User: The target is a GNAT family acetyltransferase from Enterobacter.

Target sequence: MTLRIRQATGADSTLLSELGYRIYPAHFQHLWVSDAEMKDFLDGEYALSVLEQSLKENAVSWYVAETDRPVGFMKVTWEALLPETDKKGVLLNKLYLDPAETGKNYGQMMFNSITDMARSGGKDYFWLEVLEQNAGAYRFLPEAGHALR

Starting minibinder: MKFKEDGKKYRFESEEKDNKLIIILSVDGKKVNEYIITPKAIEIPLFKSKIVFNVLKALAVKYLKATGKYSEEYNLDVDDLGIDSDQFKPPKR

Structure prediction before any mutation:
């Protein structure tokens, strides 16, 4: 199946809500001490009313990644200030792939779509943050970085 | 808001300038590494974190595609890109 990435509209608010409430816990639920606190975070990010409002904001864009069905989504803020600096650039707020769809290069295609749009818009500064948990040793580098096996 | 383990917040900043990609990696607000990627070569050190390694890999692949240096033999799948920059933002008053 060919992956497509399309900009979401207000008509996608229910879809994005379903995707967020389902996919976020697949990545992060095991890291939370309190399921109630995780639910509060989810409600603040993915409740239908929150998404309806976010989809009206000009500075923020949402994208759906799909084949014959939705497989992931992204949220981007096109002009975000890096905290404690005067540096502005594209913030990748969210990039989520359905865990059932790994191993097909979709994550890289989704990431490239956002960075290609940033470059086309003249944005040469880009930032993101992630929560890291130690899961093991990884010995491979990207092939451009002379990957070790 | 509390996670079960002392998880580290990683920040990646990337900037394309002067025909190179510069990646700055910060941990809990403190810069710890800088990577300079050119069309000719890149080396990225080993990480114990799948997500940190996958983000570095994703950035490198996108840059190589943009400069015409990407090869299908370099196509390393990026698993589990659960990126959520918003989970670290302070709550509003």
């Amino acid at each position: 199946m060919t992956l497509r990435i399309r900009q979401a509209t207000g008509a996608d608010s229910t879809l994005l809500s379903e995707l967020g409430y389902r996919i976020y816990p697949a990545h992060f639920q095991h890291l939370w001490v309190s399921d109630a606190e995780m639910k509060d975070f989810l409600d603040g990010e993915y409740a239908l009313s929150v998404l309806e409002q976010s989809l009206k904001e000009n500075a923020v864009s949402w994208y759906v990644a799909e084949t014959d069905r939705p497989v992931g989504f992204m949220k981007v803020t096109w002009e975000a200030l890096l905290p404690e600096t005067d540096k502005k650039g594209v913030l990748l707020n969210k990039l989520y792939l359905d865990p059932a769809e790994t191993g097909k290069n979709y994550g890289q295609m989704m990431f490239n779509s956002i960075t290609d749009m940033a470059r086309s818009g003249g944005k040469d500064y880009f930032w993101l943050e992630v929560l890291e948990q130690n899961a093991g040793a990884y010995r491979f580098l990207p092939e451009a970085g002379h990957a070790l096996r | 808001m509390k996670f079960k383990e002392d998880g580290k917040k990683y920040r990646f900043e990337s900037e394309e300038k002067d025909n190179k990609l510069i990646i700055i990696l910060s941990v809990d607000g403190k810069k710890v590494n800088e990577y300079i990627i050119t069309p000719k070569a890149i080396e990225i050190p080993l990480f114990k974190s799948k997500i940190v390694f996958n983000v570095l890999k994703a950035l490198a692949v996108k840059y190589l595609k943009a400069t015409g240096k990407y090869s299908e033999e370099y196509n390393l799948d990026v698993d589990d890109l659960g990126i959520d920059s918003d989970q670290f933002k302070p709550p509003k008053r």

Model: Every structure and binding outcome here is a computed prediction, and none has been measured.

User: What do the binder substitutions Y63F and Q87L do?

Model: Predicted affinity falls sharply against the starting design, our reference, and the candidate has no reliable docked position. Binder Y63 has no lasting target contact, while loop residue Q87 hydrogen-bonds to target Y24 and touches F28 and F41. Leucine cannot make that bond, but neither substitution can be blamed alone.

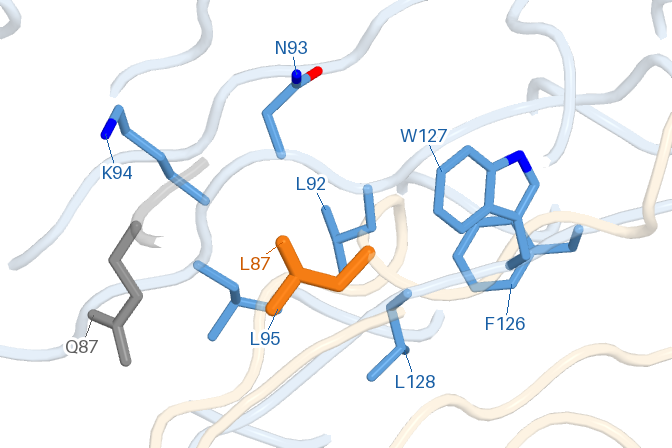
Q87L overlaid on the reference pose near target N93 and K94, with the old side chain gray, the new one orange and target residues blue. The close-ups each come from a single predicted structure, whose polar contacts are dashed; the description keeps to bonds found in a majority of the models.

User: What about S14A with I51Q?

Model: Computed binding goes far down, with no dependable pose. Binder S14 pairs with target F126 through its backbone, which alanine could also do. Helix residue I51 rests against target V130 and E132, so polar glutamine may spoil a nonpolar contact.

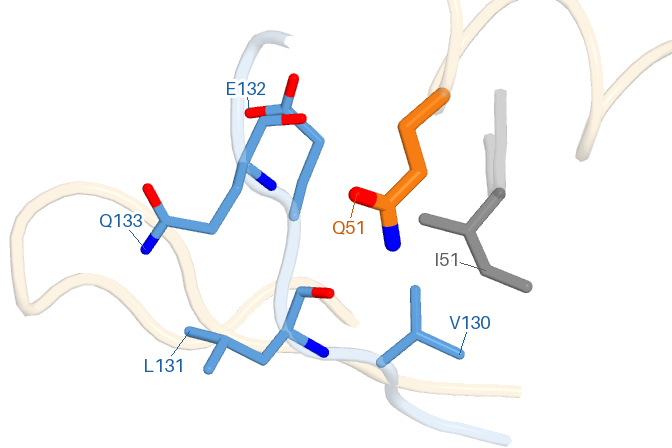
I51Q overlaid on the reference pose near target V130 and E132.

User: How do F12M and I83F fare?

Model: They are expected to hurt badly, leaving the binder's placement uncertain. In the reference, strand residue F12 lies against target L128, and loop residue I83 nestles among target L92, L95, F111 and V130. Both replacements are hydrophobic, so shape may be the problem.

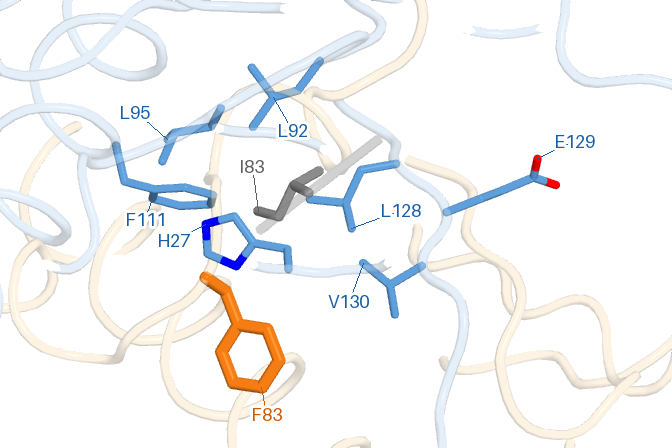
I83F overlaid on the reference pose among target L92, L95, F111 and V130.

User: And E16Q with L81M?

Model: The predicted effect is strongly negative, and no trustworthy complex emerges. Binder E16 forms a salt bridge with target R119, which neutral glutamine cannot keep. L81 only grazes target L95 and Y96, so the lost charge is a plausible but unproven cause.

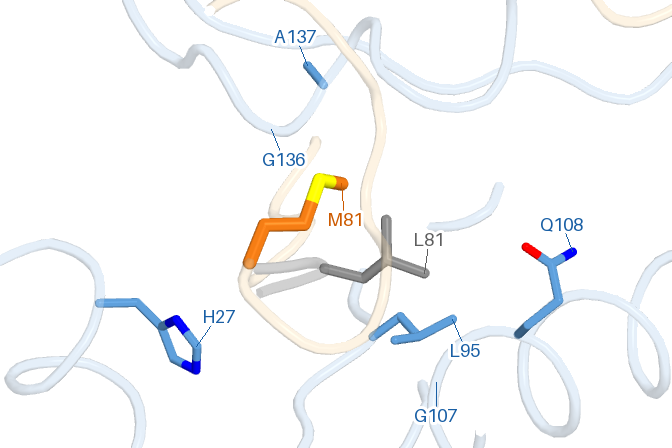
L81M near target H27, L95 and Q108.

User: What happens with A41I and K62E?

Model: Predicted affinity drops steeply, without a settled pose. Binder A41 makes no regular target contact, and helix residue K62 sits near the like-charged target R119. Glutamate would seem to relieve that repulsion, so the contacts do not explain the result.

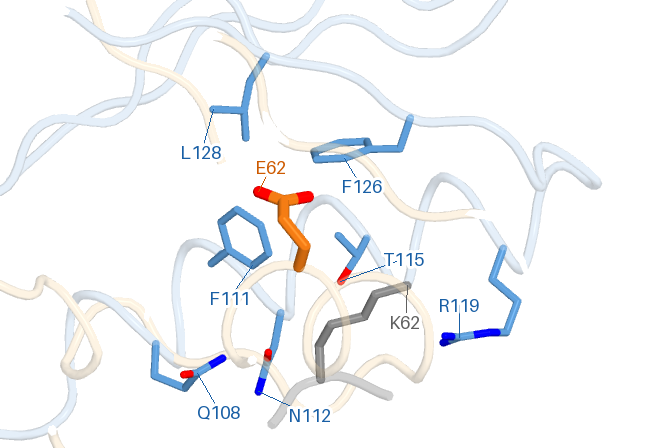
K62E overlaid on the reference pose near target T115 and R119.

User: What about Y63F with G82I?

Model: This pair is predicted to improve binding, and the candidate becomes the reference. Binder position 63 stays off the interface. G82 only skims the target, whereas I82 lies against its H27, F28 and Y96. Covering those rings with a hydrophobic side chain probably helps, though F63 may contribute. Binder D6 also gains a hydrogen bond to target Q133.

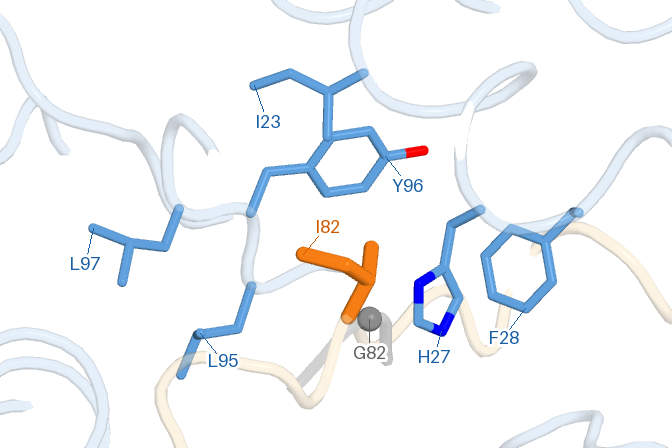
G82I beside target H27, F28 and Y96.

User: How do S14L and I83V compare with that?

Model: Computed binding goes down heavily. Binder L14 keeps the backbone pairing with target F126 and adds side-chain contact. The shorter V83 still touches target L92, L95, L128 and V130 but no longer reaches F111, and D6 loses target Q133. An underfilled pocket is one possible explanation, and bulk at position 14 is another.

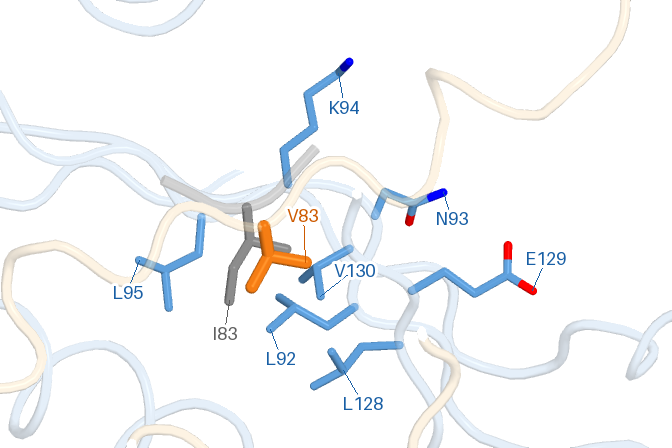
I83V among target L92, L95, L128 and V130.

User: What do E13I and K62A do?

Model: Predicted affinity rises, so both are carried into the reference. On the binder's strand, I13 gives up glutamate's hydrogen bond to target Y125, keeps touching L82 and reaches W127. On the helix, K62 has by now formed a salt bridge with target D116; A62 trades it for contact with F111, N112 and T115. Both sites may prefer close nonpolar contact, but the credit cannot be divided.

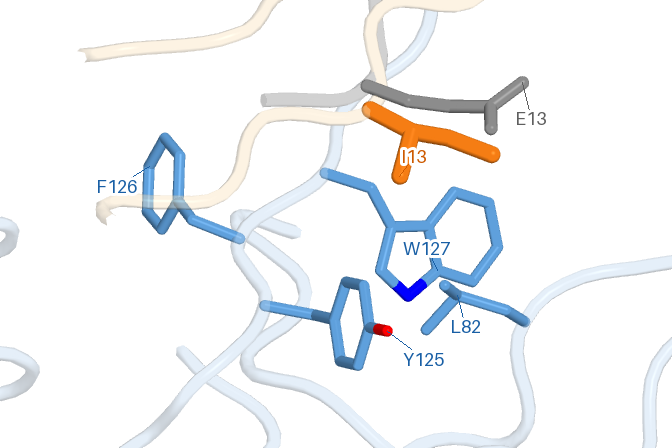
E13I near target L82, Y125 and W127.

User: And V78Q with K92S?

Model: The predicted effect is very negative, and the binder adopts a different pose. Its V78 brushes target N105 and Q108, while Q78 holds no contact. Binder position 92 is off the interface either way. Such slight contacts do not explain so large a change.

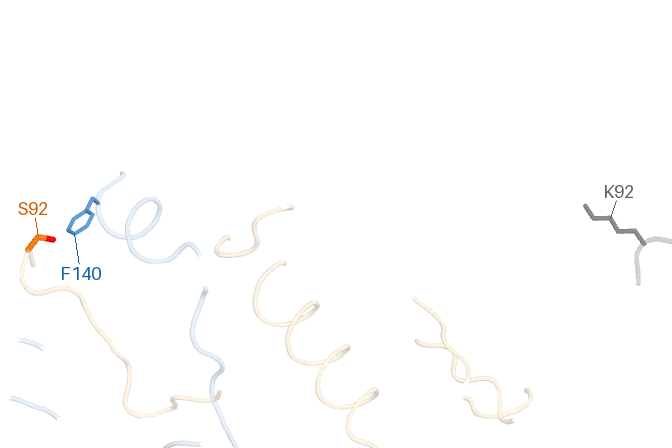
K92S and target F140, with the old binder overlaid on the new pose.

User: What comes of G7L and Q87L?

Model: Predicted affinity is essentially unchanged, so the reference stays. Binder L7 settles against target L31, L131 and Q133, where glycine makes only glancing contact. L87 replaces the hydrogen bond to target Y24 with nonpolar contact to Y24, F41 and L131. That bond therefore looks dispensable in this setting, although gains and losses may cancel.

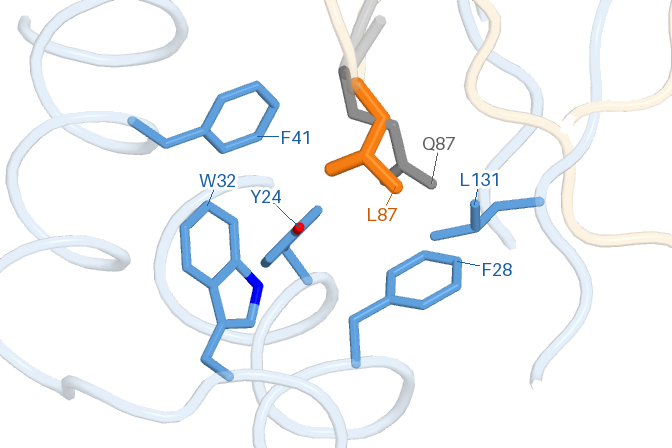
Q87L near target Y24, F41 and L131.

User: How about D80L with I82G?

Model: They are predicted to impair binding severely, and the pose shifts. Binder D80 touches target T102 and hydrogen-bonds to the G103 backbone, while L80 does neither. Returning to G82 removes the side chain lying against target H27, F28 and L97. This fits a useful role for I82, though the loss of D80 could matter too.

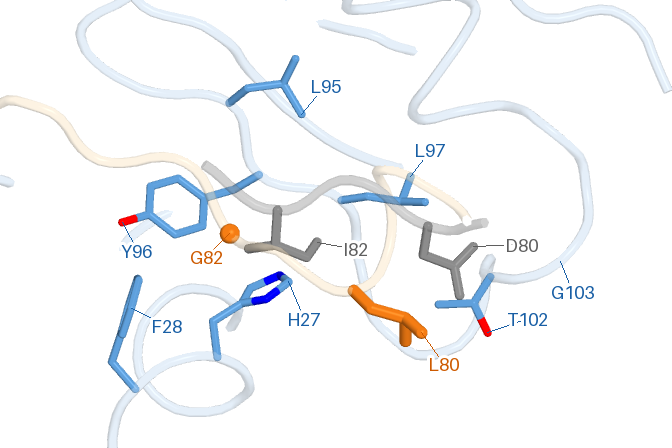
I82G and D80L near target H27, F28, T102 and G103.

User: What do E43D and A62V change?

Model: Computed binding holds about level, and neither is kept. Binder position 43 stays clear of the target. V62 meets the same target F111, N112 and T115 as alanine, suggesting room for a slightly larger nonpolar group. Binder A58 loses a hydrogen bond to target Q108, while D80 gains one to the G107 backbone.

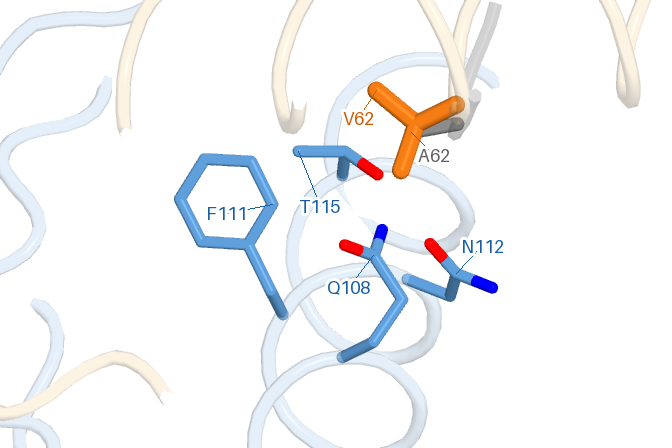
A62V beside target F111, N112 and T115.

User: And D6E with K9E?

Model: These are expected to hurt greatly, with no credible docking. Binder D6 has no persistent contact in this reference, but strand residue K9 lies against target E129. Glutamate there would bring two negative charges together, a likely though not isolated cause.

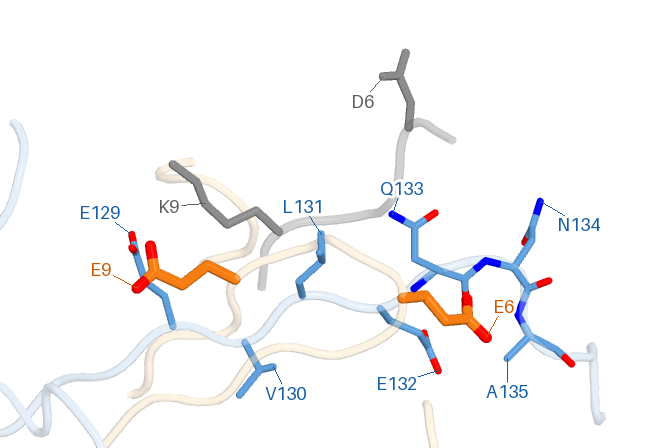
K9E and D6E overlaid on the reference pose near target E129 and Q133.

User: What about F12W and V78L?

Model: Predicted affinity falls. Binder W12 retains both backbone pairing and side-chain contact with target L128. L78 rests more fully against target Q108, and neighboring D79 gains contacts with target L97, T102 and G103. The added contacts do not explain the decline; the larger side chains may fit less comfortably.

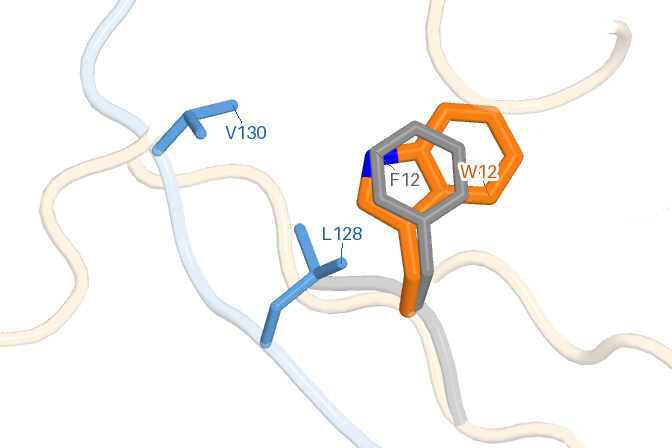
F12W beside target L128 and V130.

User: How do Y10Q and S85Y fare?

Model: The predicted effect is neutral, leaving the reference in place. Binder Q10 keeps the backbone pairing with target V130 but loses the hydrogen bond to E132. Y85 exchanges serine's bonds to the target L92 and E129 backbone for contact with L91, W127 and E129, still pairing with N93. The preserved backbone bonds may explain this tolerance.

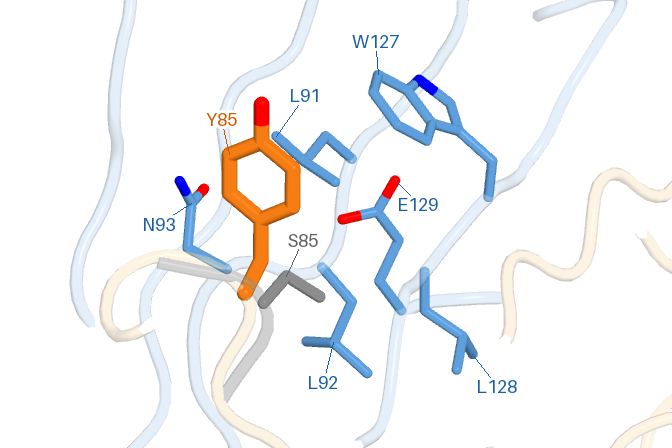
S85Y near target L91, N93, W127 and E129.

User: What happens with I44T and F88K?

Model: Computed binding hardly moves, and neither is adopted. Binder T44 loses isoleucine's contact with target L148. F88 lies across target E129, V130 and L131, whereas K88 only grazes L131. Binder K89 picks up contact with L131, so these hydrophobic contacts may be secondary or compensated.

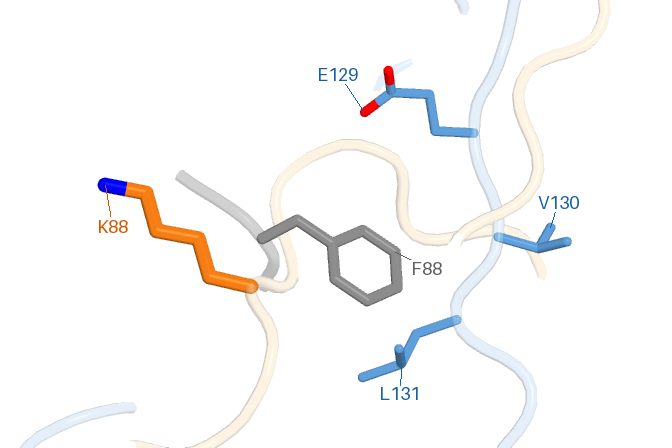
F88K near target E129, V130 and L131.

User: And K8F with I13L?

Model: Predicted affinity stays about the same, as does the reference. Binder F8 keeps the backbone bond to target E132 and reaches Y138 and R139, with no evident net benefit. L13 touches target L82 and W127 as isoleucine does, plus Y125, suggesting that either aliphatic side chain suits this patch.

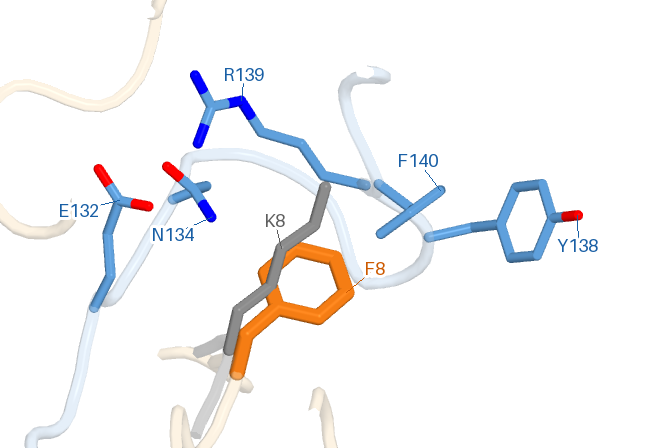
K8F near target E132, Y138 and R139.

User: What do S14L and D84K do?

Model: They are predicted to impair binding substantially. Binder D84 forms a salt bridge with target K94 and a hydrogen bond with Y96. K84 loses both and brings a positive charge to that site, despite gaining a bond to the target L131 backbone. L14 again touches target F126 but lacks serine's side-chain hydrogen bond, and binder V55, L59 and I83 all lose hydrophobic contacts. Charge reversal is a plausible cause, but S14L also appears in an earlier large drop.

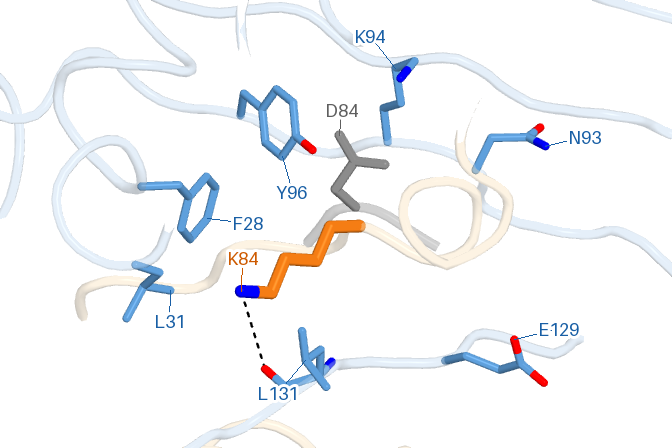
D84K near target K94, Y96 and L131.

User: Which design is best overall?

Model: It is the reference carrying E13I, K62A, Y63F and G82I. Its predicted binding is far better than the starting design's, and its interface is modelled with confidence.

Final sequence: MKFKEDGKKYRFISEEKDNKLIIILSVDGKKVNEYIITPKAIEIPLFKSKIVFNVLKALAVAFLKATGKYSEEYNLDVDDLIIDSDQFKPPKR

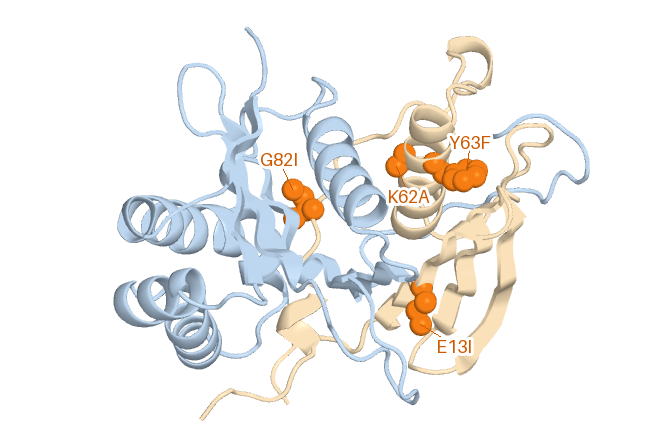
The final complex, with the target pale blue, the binder pale orange and side chains that differ from the start as orange spheres.

User: What does this target want from a binder?

Model: The predictions favor a strand, a helix and a loop working together, though paired substitutions make each position's role an inference. Binder residues 8, 10, 12 and 14 pair by backbone with target E132, V130, L128 and F126. This strand does best with F12, isoleucine or leucine at 13, and serine at 14, while R11 and E16 complement target E129 and R119. The helix offers nonpolar I51, V55 and L59, with alanine or valine at 62 facing target F111 and T115.

In the loop, the predictions favor isoleucine at 82 against target H27 and F28, and at 83 among target L92, L95 and F111. They also favor keeping D80 by the target G103 backbone and the acidic D84 and D86 by target K94. Binder positions 85, 87 and 88 appear more forgiving.

They argue against reversing the charge at binder 9 or 84, neutralizing 16, placing glutamine at 51 or glutamate at 62, replacing V78, and resizing 12, 14 or 83. Extra contact alone does not reliably raise predicted affinity.